# Nanobody mutations against a phage head-tail adaptor

The target was a phage head-tail adaptor from Paracoccaceae.

Target sequence: MIKADFYKPTITKGDYQEDILSWAHQFSSGVKTKTVTFKDILAAQQSVSDVSLLVYCRKNPNTMAIESNWQVELAGDRYEVNGIDANPSNRAEIILYCERVTP

Starting nanobody, numbered sequentially rather than by an antibody scheme: QVQLQESGGGLVQAGGSLRLSCAASGSGFHLYAFGWYRQAPGKQRELVAVIRSRRTNYADSVKGRFTISRDNAKNTVYLQMDSLRPEDTAVYYCNALFRYSPDLNYWGQGTQVTVSS

All structures and binding effects described here were computed, and none was measured.

## 1. Leu97→Phe

In the starting design, which served as the initial reference, Leu97 in the binder's CDR3 lay against the target's Phe38 and Leu42. Replacing it with phenylalanine lowered predicted affinity. The variant could not be placed reliably on the target. The patch is hydrophobic, but a rigid ring may have fitted it less well than leucine's smaller, branched chain.

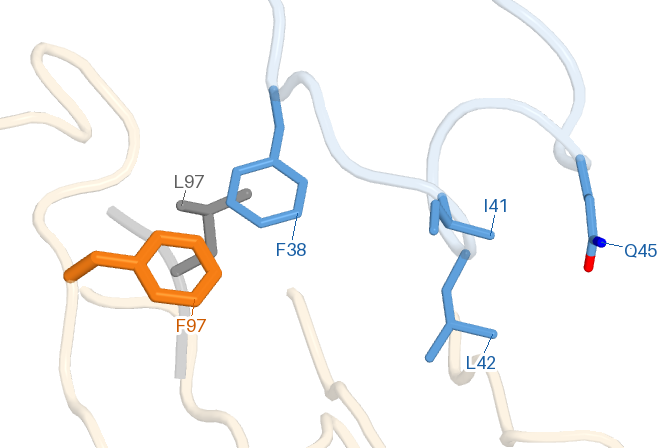
Leu97→Phe near target Phe38, Ile41, Leu42 and Gln45, with the old side chain gray, the new one orange and target residues blue. The close-ups each come from a single predicted structure, whose polar contacts are dashed; only those that persist from model to model count as bonds in the text.

## 2. Tyr100→Gln

The binder's Tyr100, in CDR3, rested on target Ser52, Leu54, Tyr97 and Cys98 and hydrogen-bonded to Asn82 and the Cys98 backbone. With glutamine there, computed binding went down sharply, and no dependable pose emerged. Glutamine can form hydrogen bonds, but it probably could not replace the ring's broad contact with the target's strands.

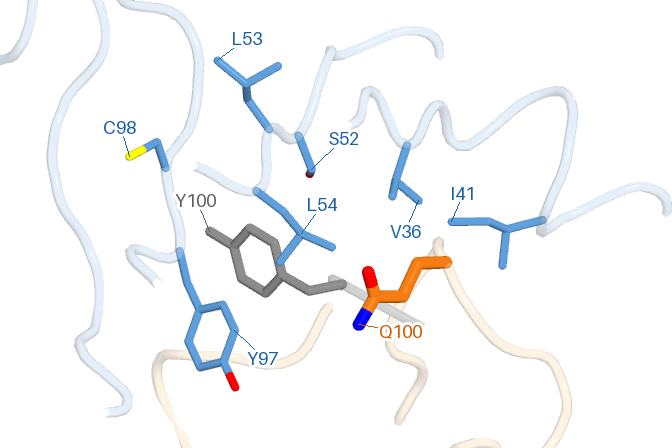
Tyr100→Gln overlaid on the reference pose, near target Ser52, Leu54, Tyr97 and Cys98.

## 3. Arg99→Asn

Arg99 of the binder's CDR3 lay against target Phe38 and formed a salt bridge with target Glu99. Asparagine was predicted to be highly damaging. The binding geometry became uncertain, plausibly because a short, neutral side chain could neither cover the ring nor pair with the acid.

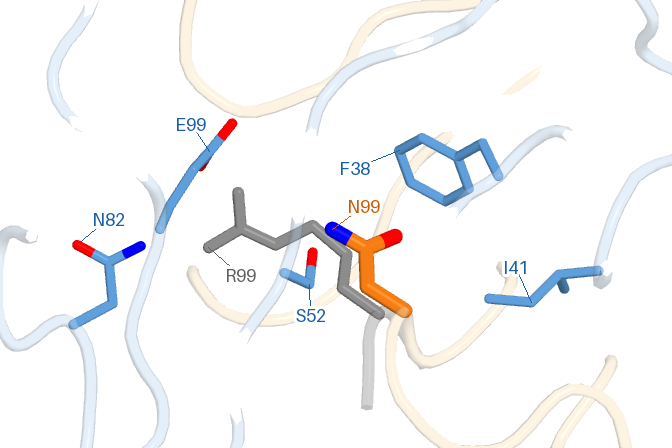
Arg99→Asn overlaid on the reference pose, near target Phe38, Ser52 and Glu99.

## 4. Pro102→Trp

Pro102, also in the binder's CDR3, had no persistent contact with the target. The modelled interaction got weaker when it became tryptophan, and the complex had no well-defined arrangement. Lost contacts could not explain this, although the bulky ring may have crowded the nearby target loop.

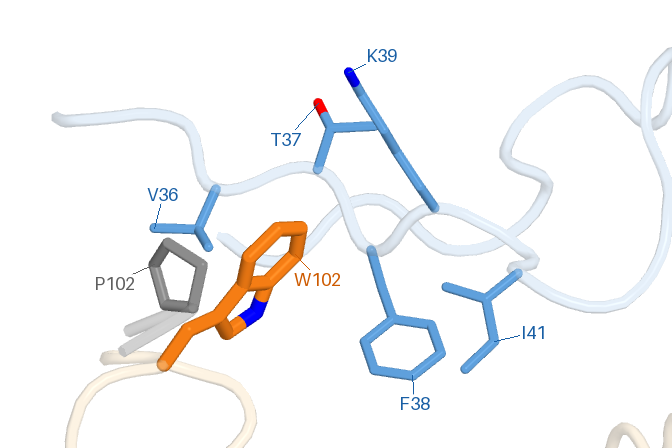
Pro102→Trp near target Val36, Thr37, Phe38, Lys39 and Ile41.

## 5. Phe98→Tyr

The binder's Phe98, in CDR3, packed against target Tyr97. Tyrosine added only a hydroxyl, yet predicted affinity decreased greatly. No trustworthy pose was obtained. The hydroxyl may have lacked room or a hydrogen-bonding partner, either at the interface or within the nanobody.

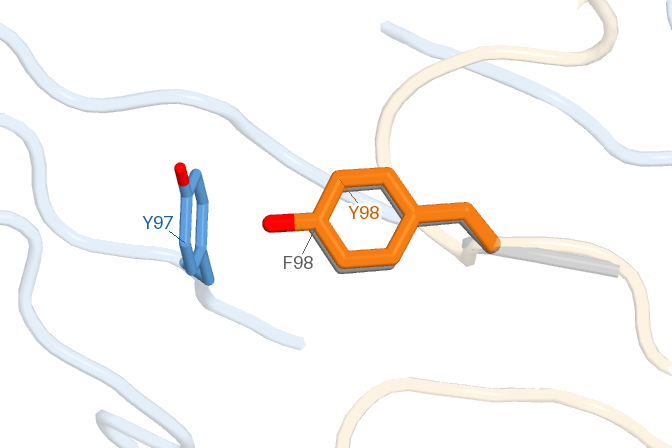
Phe98→Tyr overlaid on the reference pose, beside target Tyr97.

## 6. Leu97→Gln and Tyr100→Phe

This variant changed both the binder leucine that touched target Phe38 and Leu42 and the binder tyrosine that hydrogen-bonded to target Asn82 and Cys98. Computed binding went down, and the starting design remained the reference. The variant's position on the target was unresolved. Glutamine put a polar group at a hydrophobic contact, while phenylalanine kept the ring but lacked its hydroxyl. Either could have been responsible.

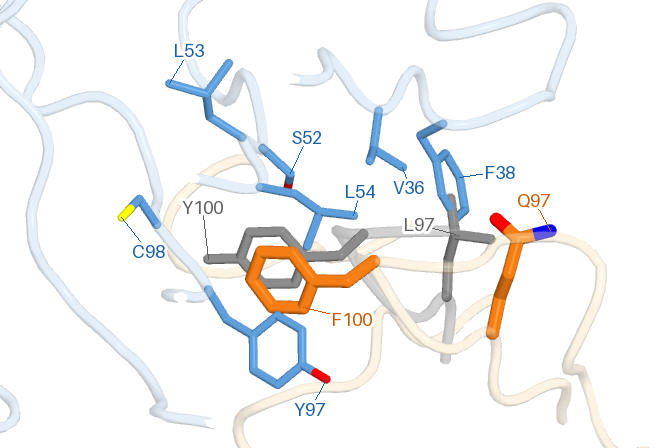
Leu97→Gln and Tyr100→Phe near target Phe38, Ser52, Leu54, Tyr97 and Cys98.

## 7. Arg52→Gly, Arg54→Lys and Pro102→Glu

In the binder's CDR2, Arg52 lay against target Phe38 and Asp50 and hydrogen-bonded to the Asp50 backbone. Neither binder Arg54 nor Pro102 had a lasting contact. Together, the three mutations were predicted to be advantageous, and the variant became the reference.

The new residues only grazed the target: Gly52 at Val48 and Ser49, Lys54 at Asp50 and Thr102, and Glu102 at Val36 to Phe38. The nanobody shifted, however. Its Ala33 gained a backbone hydrogen bond to target Gln45, its Val50 packed against the same residue, and its Tyr37 met target Ile41. Removing the long side chain at binder position 52 may have let this face approach the target's helix, but the variant did not separate the three mutations.

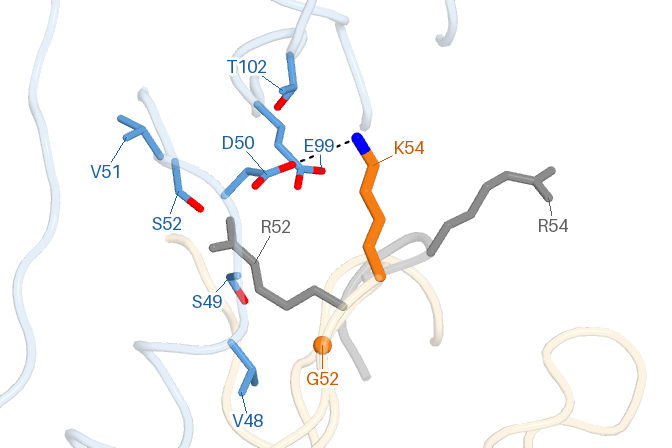
Arg52→Gly and Arg54→Lys near target Val48, Ser49, Asp50 and Thr102.

## 8. Gly35→Thr

Gly35, in the binder's CDR1, made only marginal contact with target Gln45. Predicted affinity increased with threonine, which was carried forward.

Thr35 also touched Gln45 only lightly, and the changes lay elsewhere. Binder Leu47 packed against target Ala44, binder Asn57 hydrogen-bonded to target Ser47, and binder Glu102 came close to the like-charged target Asp40. Backbone hydrogen bonds from binder Ala33 and Asn95 to Gln45 were lost, as was the contact between binder Tyr37 and target Ile41. The added side chain may have reseated the helix, though this mixed exchange did not clearly explain the gain.

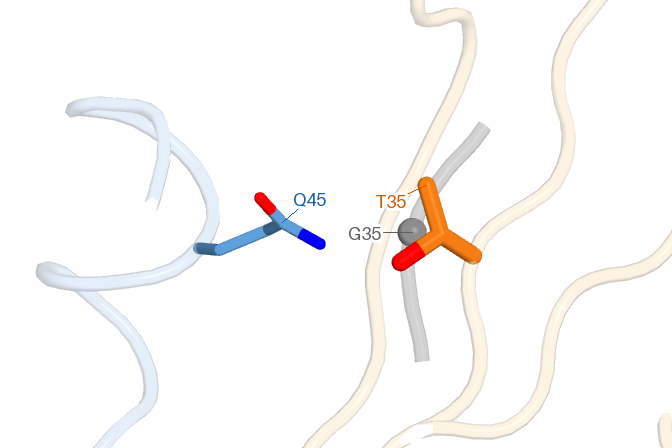
Gly35→Thr beside target Gln45.

## 9. Ser53→Gln and Arg55→Ser

In CDR2, binder Ser53 hydrogen-bonded to target Glu99. Binder Arg55 formed a salt bridge with target Asp50, lay against Val48 and hydrogen-bonded to the backbones of Ser47 and Ser49. The double mutation made the modelled interaction much weaker, with no reliable pose. Serine lacks the reach and charge for arginine's network, and glutamine may have been too long for the bond to Glu99. Their separate effects were unknown.

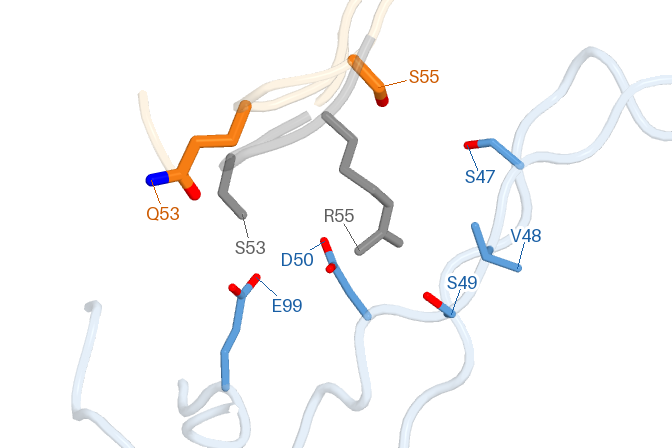
Ser53→Gln and Arg55→Ser near target Ser47, Val48, Ser49, Asp50 and Glu99.

## 10. His30→Asn

His30 of the binder's CDR1 hydrogen-bonded to the backbone of target Asn82. Computed binding went up with asparagine, and this variant became the reference. Asn30 kept the bond, while neighbouring binder Leu31 gained a contact with target Tyr97. The smaller polar side chain may have allowed the loop to settle more closely against the strands.

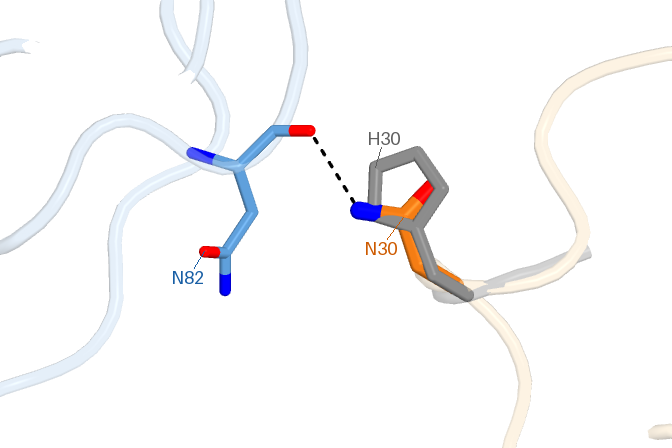
His30→Asn beside target Asn82.

## 11. Asn57→Phe and Leu104→Gly

Binder Asn57, in CDR2, hydrogen-bonded to target Ser47, whereas Leu104, in CDR3, had no regular contact with the target. Predicted affinity was higher for the double mutant, and both mutations were retained.

Phe57 packed against target Ala44, and Gly104 stayed out of the interface. Binder Leu97 gained a contact with target Ile41, and binder Arg99 a backbone hydrogen bond to target Ser52. The binder lost Asn30's hydrogen bond, Leu31's contact with target Gly83 and Leu47's with target Leu42. Covering the small, nonpolar Ala44 with a ring may have helped, but so may a more flexible CDR3.

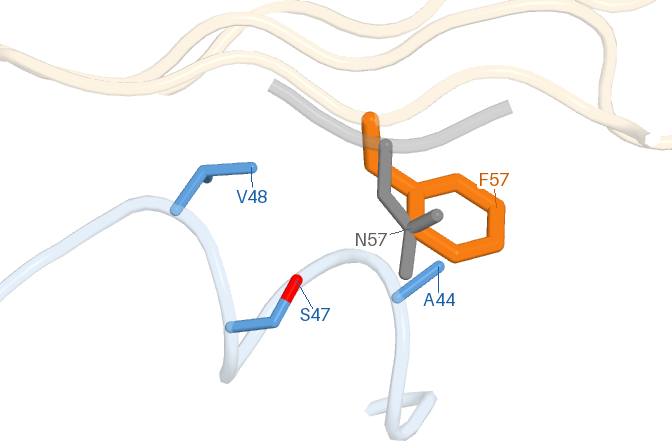
Asn57→Phe near target Ala44, Ser47 and Val48.

## 12. Lys54→Tyr and Arg99→Val

The binder's Lys54 brushed target Arg100, and its Arg99 made the backbone hydrogen bond to target Ser52. This pair of mutations was predicted to be damaging and was not kept.

Tyr54 hydrogen-bonded to target Glu80, and binder Asn30 regained its bond to the target Asn82 backbone. Val99, however, only skimmed target Val36, Phe38 and Ser52, and binder Glu102 lost a hydrogen bond to the target Lys39 backbone. The losses in CDR3 may have outweighed the new bonds. That would fit the earlier result with a short side chain at position 99, although valine was not tested alone.

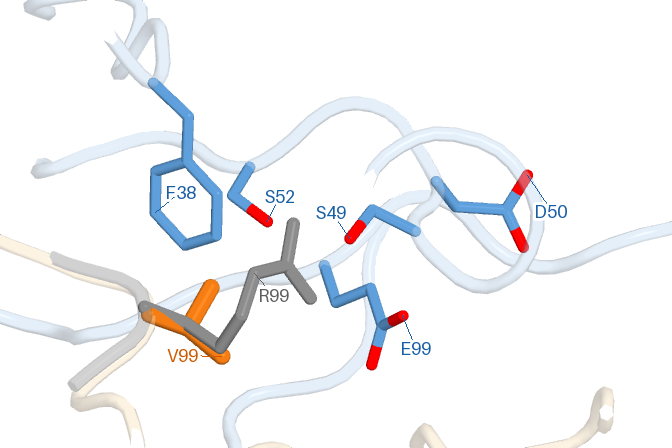
Arg99→Val near target Phe38, Ser52 and Glu99.

## 13. Asn95→Leu

Asn95, at the base of the binder's CDR3, had only slight contact with target Gln45. With leucine, predicted affinity was far lower and the pose was indeterminate. So small a contact did not account for the loss. Leucine may have disturbed the polar surroundings of Gln45 or the shape of the loop.

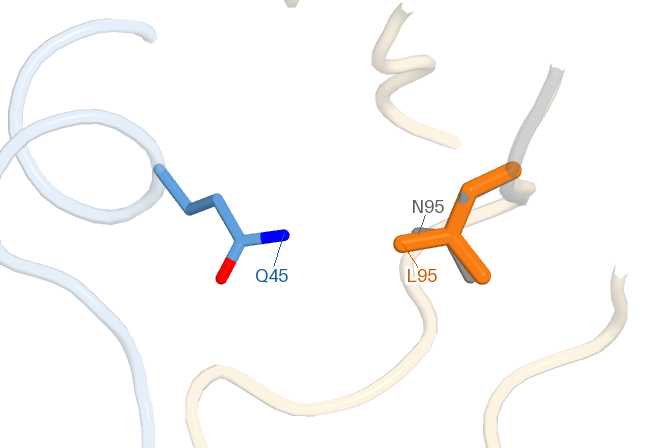
Asn95→Leu overlaid on the reference pose, beside target Gln45.

## 14. Val50→Pro and Phe57→Leu

Binder Val50 sat against Ala44, Gln45 and Val48 of the target's helix, and binder Phe57 also covered Ala44. Computed binding went down steeply when both were mutated, and no convincing complex was found. Proline lacks a backbone NH and could have distorted the strand leading into CDR2, while leucine offered less surface than phenylalanine. The loss could not be assigned to either alone.

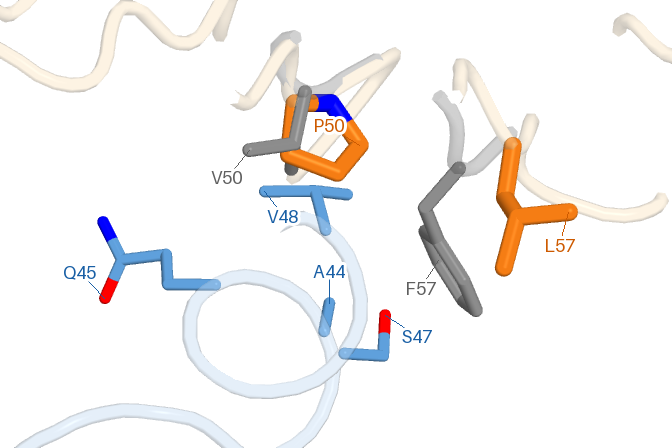
Val50→Pro and Phe57→Leu overlaid on the reference pose, near target Ala44, Gln45, Ser47 and Val48.

## 15. Gly52→Arg

The binder's Gly52 lay at the edge of contact with target Val48 and Ser49, and this mutation restored the starting residue. The modelled interaction got far weaker, leaving no settled pose. Arginine had made several contacts in the starting geometry, but the shifted nanobody probably no longer had room for it.

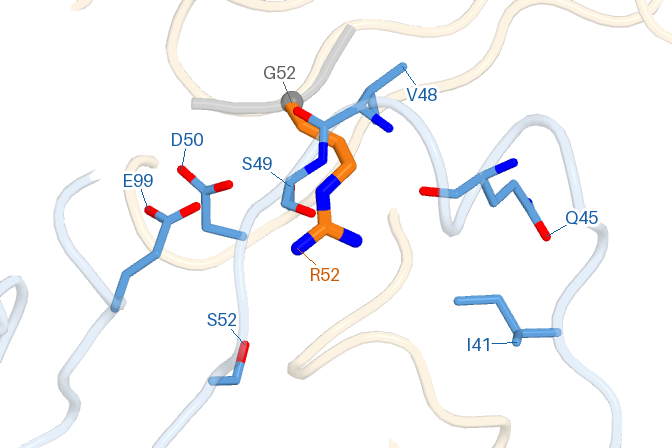
Gly52→Arg overlaid on the reference pose, near target Gln45, Val48, Ser49 and Asp50.

## 16. Phe98→Tyr

This mutation was repeated on the current reference, where binder Phe98 only lightly touched target Phe38 and Tyr97. Predicted affinity again decreased greatly, and the binding mode was unclear. The sparse contacts did not explain the loss, but its recurrence in two backgrounds suggested that the ring's surroundings did not suit a hydroxyl.

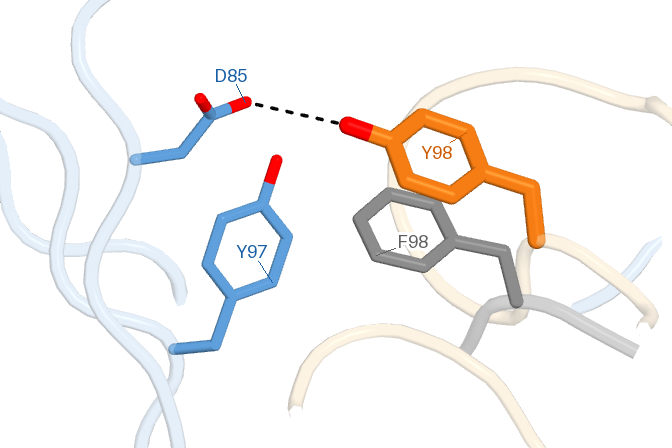
Phe98→Tyr near target Asp85 and Tyr97.

## 17. Gly52→Lys

Lysine replaced the binder glycine that skirted target Val48 and Ser49. It was predicted to be severely damaging, and the nanobody could not be positioned with any certainty. Although the acidic target residues Asp50 and Glu99 were nearby, lysine fared as arginine had. Both results suggested that this pose excluded a long, positively charged side chain here.

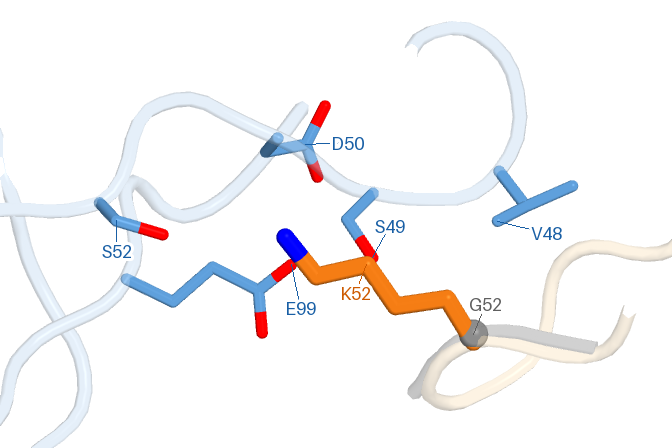
Gly52→Lys overlaid on the reference pose, near target Val48, Ser49, Asp50 and Glu99.

## Final design and what the predictions favor

Variant 11 was the best design, with a confidently modelled interface and much higher predicted affinity than the start. It carried His30→Asn, Gly35→Thr, Arg52→Gly, Arg54→Lys, Asn57→Phe, Pro102→Glu and Leu104→Gly.

Final sequence: QVQLQESGGGLVQAGGSLRLSCAASGSGFNLYAFTWYRQAPGKQRELVAVIGSKRTFYADSVKGRFTISRDNAKNTVYLQMDSLRPEDTAVYYCNALFRYSEDGNYWGQGTQVTVSS

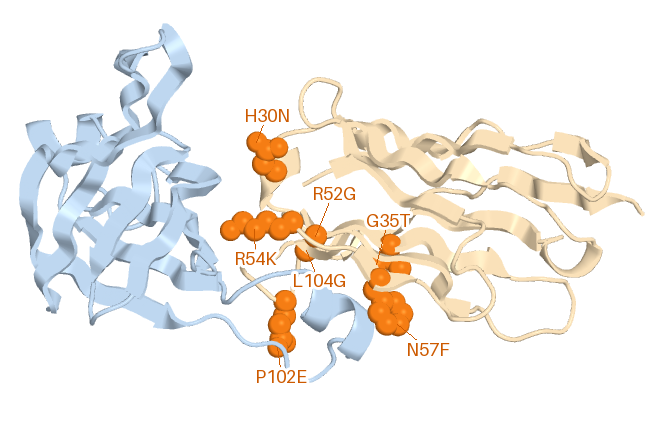
The final complex, with the target pale blue, the binder pale orange and side chains that differ from the start shown as orange spheres.

On the target's strands, the predictions favored tyrosine at binder position 100, where it covered Ser52, Leu54, Tyr97 and Cys98 and hydrogen-bonded to Asn82 and the Cys98 backbone. Binder Leu31 extended this contact over target Asn82 and Tyr97, with the small, polar Asn30 preferred beside it. The rest of CDR3 was best served by Leu97 against target Ile41, Phe98, Arg99 with its backbone bond to target Ser52, and Glu102 against target Phe38 and the Lys39 backbone.

At the target's helix, the favored binder placed nonpolar Leu47, Val50 and Phe57 around Ala44, while its Thr35 and Tyr37 hydrogen-bonded to Gln45 in the final model. The target's acids were met by a short hydroxyl side chain, Ser53, at Glu99 and a long cation, Arg55, at Asp50. Support for binder positions 50, 53, 54, 55 and 57, and for Glu102 and Gly104, came from contacts and combined mutations, so their individual roles were less certain.

The predictions argued against long basic residues at binder position 52 in the final pose, where glycine was favored. They also disfavored leucine at 95, phenylalanine at 97, tyrosine at 98, short side chains at 99, loss of the ring at 100 and tryptophan at 102.